The target is a zinc-binding Pro-Ala-Ala-Arg (PAAR) domain-containing protein from Pseudomonas, involved in type VI secretion. The binder is a nanobody of 115 residues, and both chains are numbered sequentially rather than by an antibody scheme.

Target sequence: MTYVVREGDSTTTGGVVLSASGSHMWEDRRLARMGDPVWCELCAQVGFIAQGNPTFIDELVAVATHGQAVRCGCADGTHHLIASQDQLQADMEATIDIPKDMAEKARKRAKHMTRARRKSHEPLA

Starting nanobody: QVQLQESGGGLVQAGGSLRLSCAVSGITVSDYVMYWYRQAPGKQRELVAIIIRNGRMPYADSAKGRFTISRDNTKNTVYLQMDNLKPEDTAVYYCNADDSYDDYWGQGTQVTVSS

Predicted starting complex, target first:
């Protein structure tokens, strides 16, 4: 299906798209894109959108559509996006995987969000 | 200037309750995804609860059924109600605001649960 996924949409593990980075909104929710953080209820971790639809590009990043994968702490193939609307669509069914460098940035952000690392600081004298 | 200030921590007996507050200025809490984190001595900071812009509220496994995140937009404040507290809940608790672009942290409030 080509239905666009947005911030706050559910996922197959009982999760939710936490924050969407799209430059556009549909019905007051931002469009979700590859790399955006997703809560995984099954593994209780923050993951990220690992696939997008290349026929809908938002500022050089593919927008996510229904059924595309989330990468989290679960086995591959477990976690997929569920679009909550059926009017805004990509032009056709198509899927690309998140590029490696974007995946690394998204993974680091998701790990930070799951267990925010304490930044070290020196005590003032 | 954006400021997040946690309060409501203290010493409490096991089985007791506390309500933490995160008073926010300089941003509107409903525009951000709001988080509670905690850090026990010698451990990594860990996620406790989330309230996203549309009001859904994911919880870490350690918090489910005992903790409740909420938001009062008229006071620009986020809360963490903590019930049935256990010694392992002893930590500094932090609130955090994130919108994919900006990331703001509070200074933390100490929660100590005695057995």
């Amino acid at each position: 299906m080509t239905y666009v996924v947005r911030e706050g949409d559910s996922t197959t593990t009982g999760g939710v798209v936490l924050s969407a980075s799209g430059s556009h909104m549909w019905e007051d929710r931002r469009l979700a894109r590859m790399g955006d953080p997703v809560w995984c209820e099954l593994c209780a971790q923050v993951g990220f959108i690992a696939q997008g639809n290349p026929t809908f590009i938002d500022e050089l990043v593919a927008v996510a559509t229904h059924g595309q994968a989330v990468r989290c702490g679960c086995a591959d193939g477990t976690h997929h996006l569920i679009a909550s609307q059926d009017q805004l669509q990509a032009d056709m069914e198509a899927t690309i995987d998140i590029p490696k460098d974007m995946a690394e940035k998204a993974r680091k952000r998701a790990k930070h969000m799951t267990r925010a690392r304490r930044k070290s600081h020196e005590p003032l004298a | 200037q954006v400021q997040l200030q946690e309060s409501g921590g203290g010493l409490v007996q096991a089985g007791g309750s506390l309500r933490l507050s995160c008073a926010v200025s300089g941003i509107t809490v409903s525009d951000y995804v709001m988080y509670w984190y905690r850090q026990a001595p010698g451990k990594q900071r860990e996620l406790v609860a989330i309230i996203i812009r549309n009001g859904r509220m994911p919880y870490a496994d350690s918090a489910k059924g005992r903790f409740t995140i909420s938001r009062d937009n008229t006071k620009n404040t986020v809360y963490l109600q903590m019930d049935n507290l256990k010694p392992e809940d002893t930590a500094v608790y932090y609130c955090n605001a994130d919108d994919s672009y900006d990331d703001y942290w509070g200074q933390g409030t100490q929660v100590t649960v005695s057995s």

The site on the target has two parts. One is built from strands and loops and includes E7, G8, the stretch from V16 to A20, W39 and E41. The other is a helix bearing R109, H112, M113 and T114, followed by an arginine-rich loop through R118. At the outset, the nanobody's CDR2 lies against the first part, framework residues Y37, R45 and L47 meet the helix and its loop, and CDR3 reaches target S19, S21 and R109.

Every structure and every effect on binding described here is predicted by computation, not measured. Each candidate is made from the best design so far, the current lead, and compared with it.

The first candidate combines Y35T in CDR1 with R56L in CDR2 and is predicted to impair binding severely. In the starting design, Y35 rests against target M113, while R56 lies along target V16 and hydrogen-bonds to S10 and the backbone of G15. Threonine is much shorter than tyrosine, and leucine cannot form side-chain hydrogen bonds. No reliable complex emerges, and this pair cannot show which mutation is responsible.

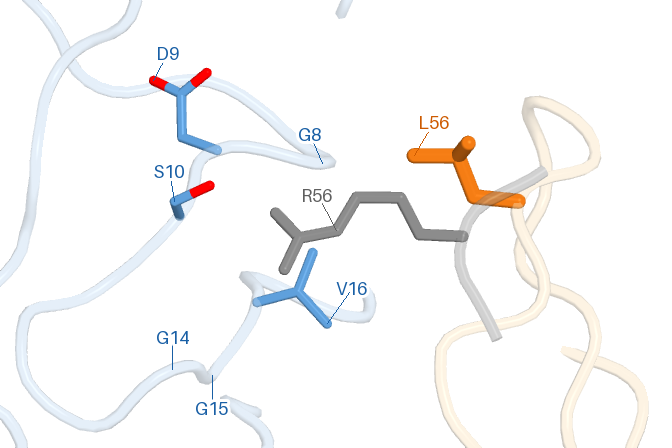
R56L beside target S10, G15 and V16, with the old side chain in gray, the new one in orange and target residues in blue. In every panel, a dashed line is a polar contact in that particular model; the text goes by what most predictions agree on, which may be fewer bonds.

D103E, in CDR3, is predicted to be tolerated, with no real gain or loss. The aspartate has no consistent partner, whereas glutamate, longer by a methylene, touches target H112 and hydrogen-bonds to it. The added contact brings no evident benefit, so the starting design remains the current lead.

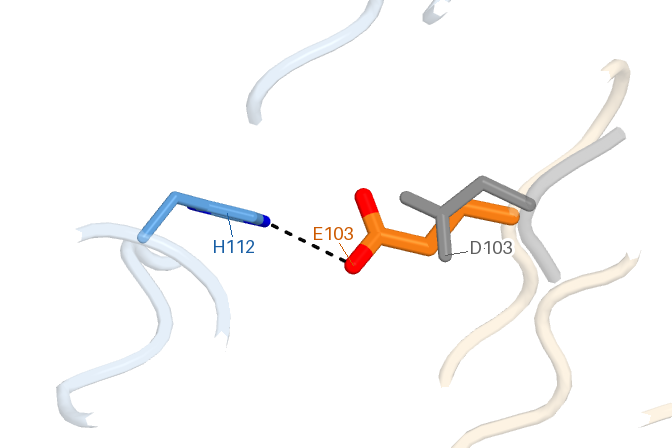
D103E next to target H112.

Together, the CDR2 mutations R53K and Y59D underperform badly in silico. R53 lies against target E7 and forms a salt bridge with it, while Y59 only grazes target W39. The candidate has no dependable pose. Lysine may fail to reproduce arginine's geometry, or the new aspartate may be unwelcome on a surface that includes target E41, but the causes cannot be separated.

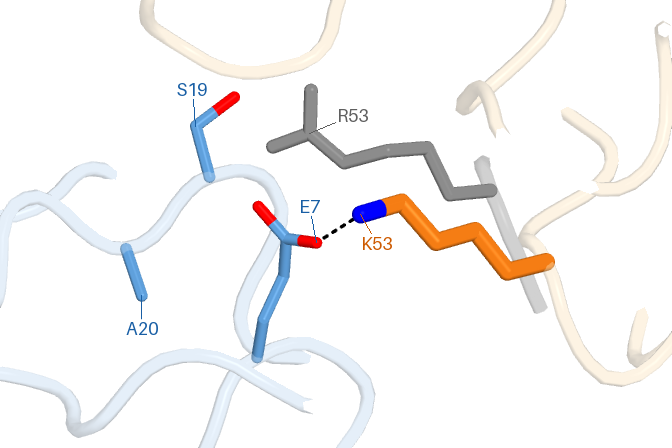
R53K with target E7, S19 and A20.

For V33T in CDR1, the predicted effect is neutral. Valine only brushes target L18 and S19. Threonine, similar in shape, adds a hydroxyl that bonds to the L18 backbone, and binder R53 picks up a hydrogen bond to the backbone of target D28. These gains may merely repay the cost of removing water from polar groups, and the mutation is not kept.

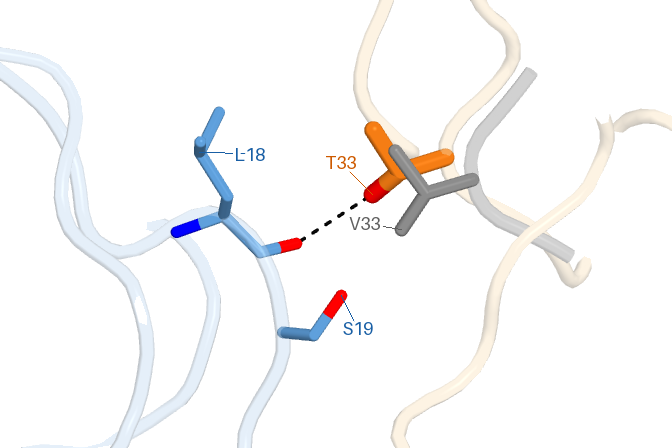
V33T beside target L18 and S19.

I50Y, in CDR2, is predicted to destabilize the complex greatly. The isoleucine makes a nonpolar contact with target L18, and with tyrosine in its place the model finds no convincing arrangement. A plausible inference is that the long, rigid ring does not fit a space suited to an aliphatic side chain.

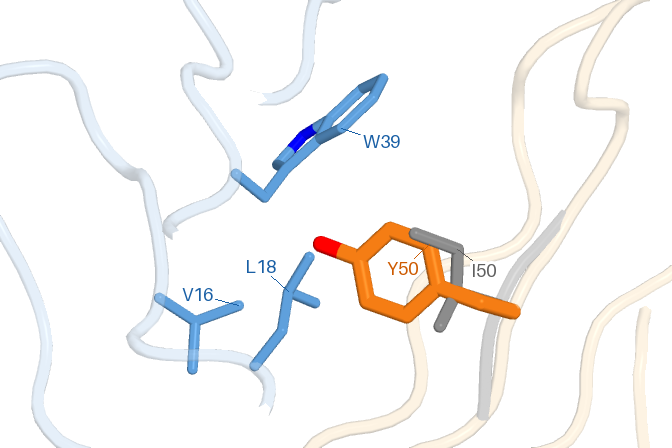
I50Y laid onto the earlier design's pose, among target V16, L18 and W39.

The CDR3 pair S100T and Y101N leaves predicted binding essentially unchanged. S100 hydrogen-bonds to target S19, and Y101 to the backbone of target S21. Afterwards, T100 only skims target S19 to S21 and R109, and N101 has no lasting contact. The original bonds therefore seem to contribute little, and the current lead stands.

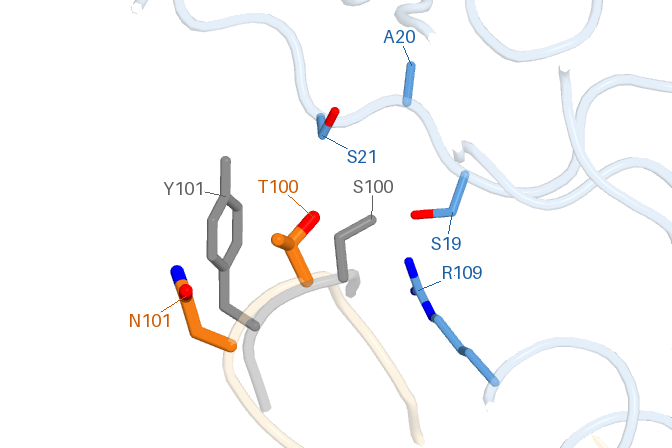
S100T and Y101N near target S19, A20, S21 and R109.

R56L on its own is predicted to be highly damaging. Leucine is nonpolar enough to suit target V16, but it cannot replace arginine's hydrogen bonds to S10 and G15, and no credible pose results. This mutation alone is enough to account for the first candidate's result, which leaves the effect of Y35T unknown.

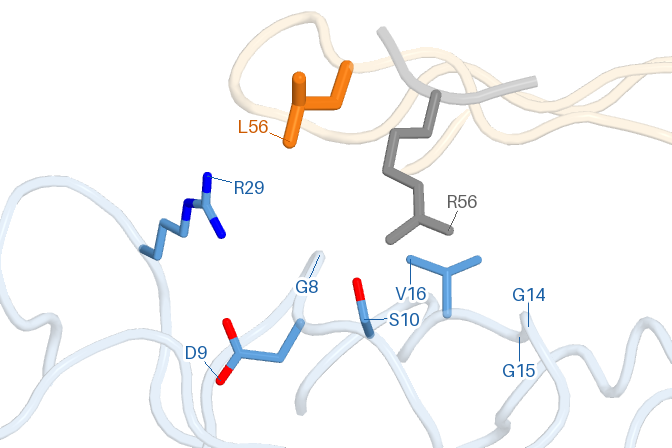
R56L facing target G8, S10, G15 and V16.

With R56K, the predicted effect is strongly negative. Lysine keeps the charge and much of the length of the arginine that reaches target S10, G15 and V16, yet the complex cannot be modelled with confidence. Positive charge is evidently insufficient, and the shape of the hydrogen-bonding group probably matters: arginine ends in a flat array of donors, lysine in a single amine.

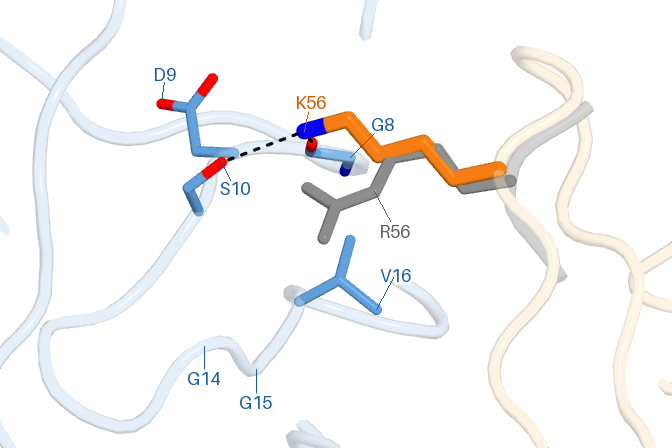
R56K facing target G8, S10, G15 and V16.

P58V, in CDR2, outperforms the current lead in silico. Both proline and valine sit against target W39, so the changes appear elsewhere. Binder R56 gains a hydrogen bond to the backbone of target G8, while L47 loses its packing against target T114 and Y101 its bond to target S21. Releasing proline's backbone constraint may let CDR2 settle more favorably while retaining a compact nonpolar group at the tryptophan. This candidate becomes the current lead.

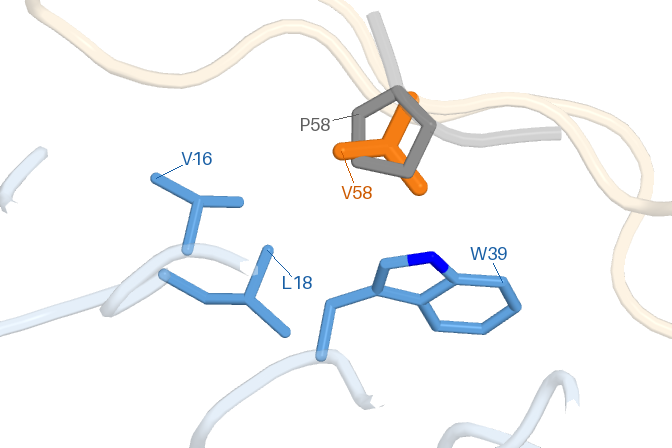
P58V with target V16, L18 and W39.

R53G is predicted to impair binding heavily. In the current lead, R53 both salt-bridges to target E7 and hydrogen-bonds to S19, whereas glycine scarcely reaches E7. Binder R56 also loses its bond to the backbone of target G15, and a new bond from framework Q44 to target R115 does not compensate. The likely cost is the missing arginine contacts, perhaps compounded by a more flexible loop.

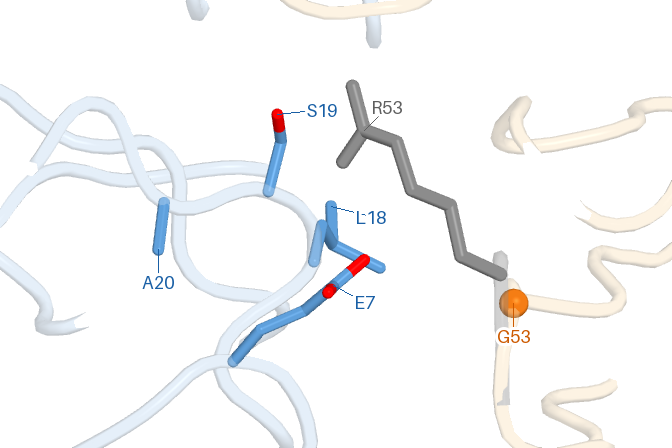
R53G near target E7, L18, S19 and A20.

A candidate carrying R56Q and V58A underperforms in silico. Glutamine lies against target G8 and keeps the hydrogen bond to its backbone, but gives up arginine's contacts with S10, G15 and V16. Alanine still meets target W39, with less surface to offer, and binder W105 gains contact with target R118. Either shortened side chain could be responsible, and neither is adopted here.

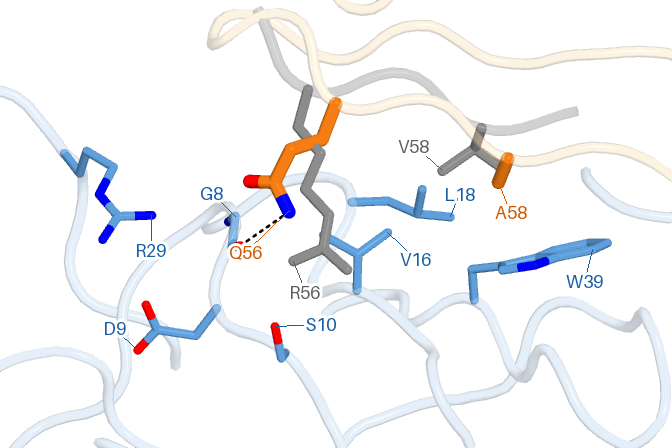
R56Q and V58A with target G8, S10, V16 and W39.

Pairing R56Q with D103E is predicted to improve binding. Q56 again trades arginine's wider network for close contact and a backbone hydrogen bond at target G8. Where D103 hardly meets target H112, E103 hydrogen-bonds to it and forms a salt bridge with target K119. Neither mutation can take sole credit, since D103E was tested alone only on the starting design, where it was neutral. Arginine is clearly replaceable at position 56 in this setting, and the preceding loss may reflect V58A or the absence of E103. Both mutations join P58V in the current lead.

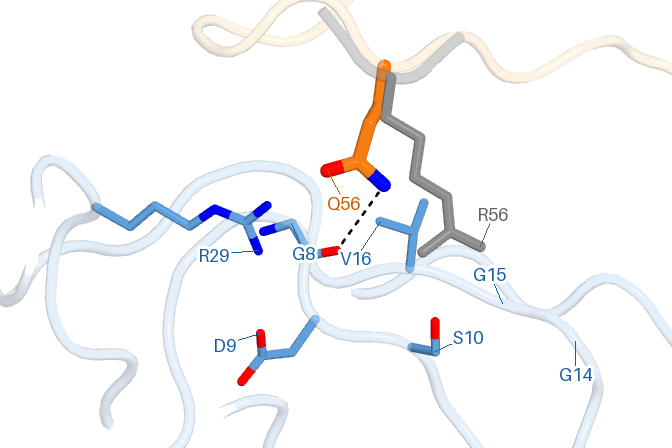
R56Q beside target G8, S10, G15 and V16.

V58L is predicted to destabilize the complex markedly. Leucine keeps the contact with target W39 and extends to V16, but binder Q56 loses its hydrogen bond to the backbone of target G8. The extra bulk appears to displace the nearby polar contact, at a cost that added nonpolar surface does not recover.

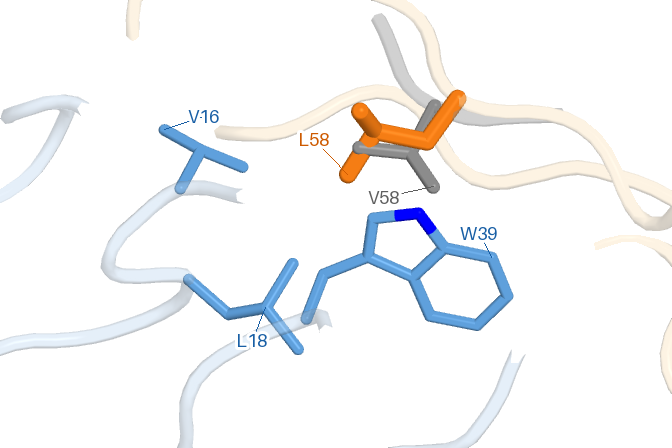
V58L among target V16, L18 and W39.

The predicted effect of V33L is positive. Valine lies at the edge of contact with target L18 and S19, and leucine reaches far enough to press against both. Binder R53 no longer rests so closely on target E7, though their salt bridge survives. Filling a gap beside the hydrophobic L18 probably explains the gain, and L33 is carried into the current lead.

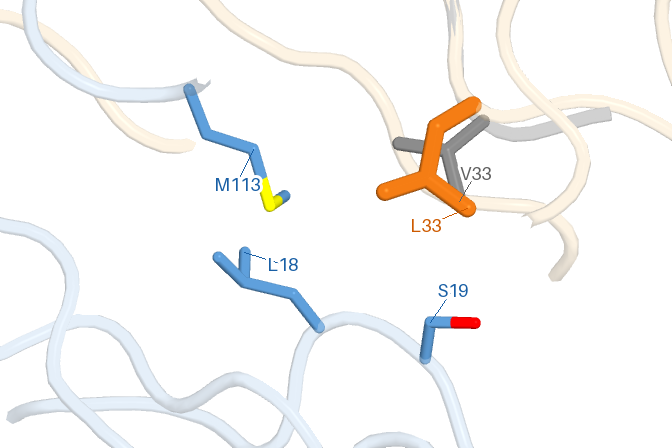
V33L with target L18, S19 and M113.

The combination of L33Y and E103L is predicted to be very damaging. It replaces the leucine fitted against target L18 and S19 with a larger ring, and the glutamate bonded to target H112 with a nonpolar group. No trustworthy pose is obtained. Crowding at position 33 and loss of polar contact at 103 are both possible causes.

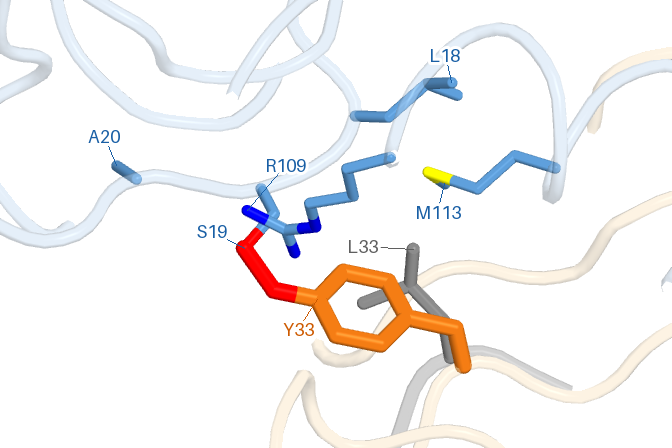
L33Y near target L18, S19, R109 and M113.

V58F underperforms the current lead by a wide margin in silico. Phenylalanine touches target V16 as well as W39, and the nanobody shifts on the target. Binder I50 gains contact with target W39 and R53 with E7, but Q56 loses both its packing and its hydrogen bond at target G8. As with leucine, a larger residue at position 58 seems to pry Q56 from its partner.

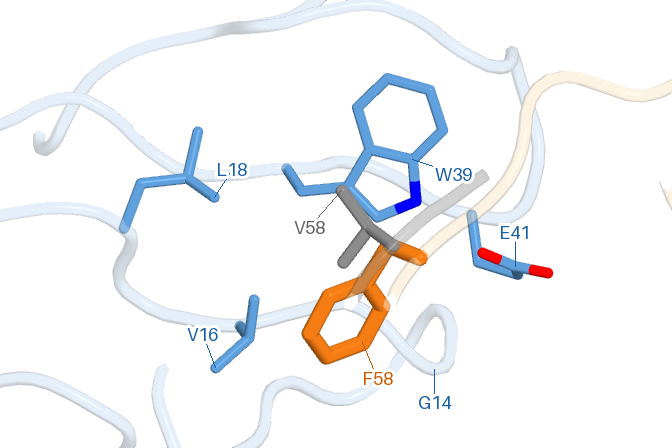
V58F with target V16, L18, W39 and E41.

L33T together with D98N in CDR3 is predicted to impair binding sharply. Threonine exchanges leucine's snug fit against target L18 and S19 for a bond to the L18 backbone. N98 hydrogen-bonds to target R109, which D98 by now only grazes. Binder D99 also gains a backbone bond to R109 as S100 loses its own, and I52 gains contact with target E7 and V16. The new contacts do not explain the decline, which may stem from lost leucine packing, the removal of a negative charge near R109, or both.

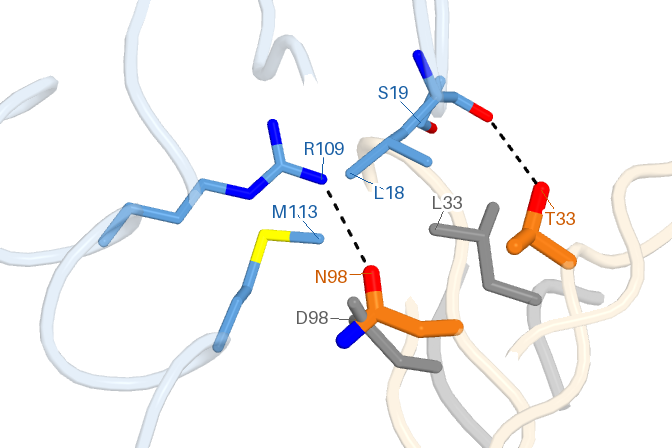
L33T and D98N beside target L18, S19, R109 and M113.

For L33P, the predicted effect is negative. Proline makes only glancing contact with target L18 and S19, reopening the space that leucine fills, and it may also strain the backbone. This supports the inference that reach matters at position 33, and leucine stays.

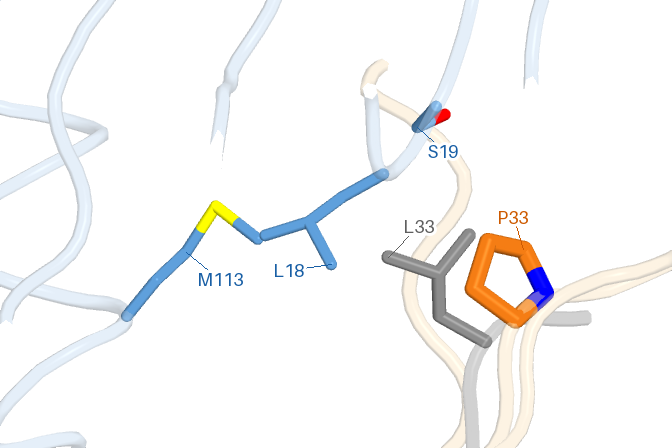
L33P with target L18, S19 and M113.

R53F is predicted to destabilize the complex substantially. Phenylalanine lies against target E7, G8 and R29, but supplies neither the salt bridge to E7 nor the hydrogen bond to S19. Taken with the glycine result, this suggests that the position needs arginine's polar chemistry and that bulk is no substitute.

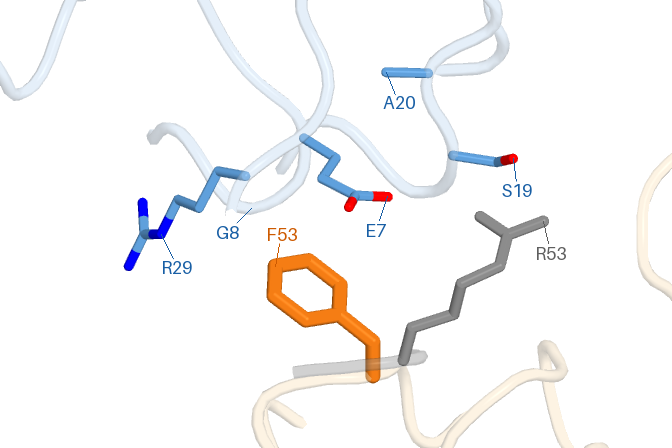
R53F among target E7, G8, S19 and R29.

The best design overall carries V33L, R56Q, P58V and D103E. It far outperforms the starting nanobody in silico, and its interface is modelled with confidence.

Final nanobody: QVQLQESGGGLVQAGGSLRLSCAVSGITVSDYLMYWYRQAPGKQRELVAIIIRNGQMVYADSAKGRFTISRDNTKNTVYLQMDNLKPEDTAVYYCNADDSYDEYWGQGTQVTVSS

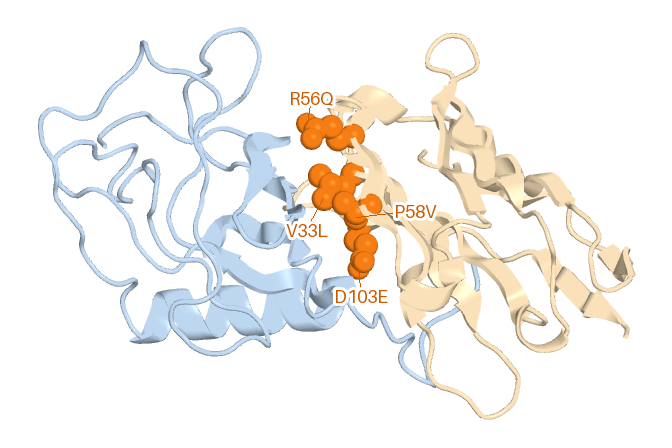
The whole final complex, with the target in pale blue, the binder in pale orange and side chains that differ from the start as orange spheres.

The predictions favor a binder that covers target L18 and W39 with closely sized aliphatic side chains. Leucine at 33 and isoleucine at 50 meet L18, assisted by I52, and valine at 58 meets W39. Around this nonpolar core, they favor arginine at 53 for target E7 and S19, and glutamine at 56 for the G8 backbone, in company with glutamate at 103 for target H112. Binder Y35, Y37, R45, L47 and W105 hold the target's M113 to R118 segment, and K64 pairs with target E41, although none of these is tested alone. Positions 100 and 101 appear more permissive.

The predictions disfavor tyrosine at 50, anything larger than valine at 58, proline at 33, leucine or lysine at 56, and glycine or phenylalanine at 53. Extra contacts alone are a poor guide for this target: the favored side chains fill the available space while leaving the polar contacts at target E7 and G8 intact.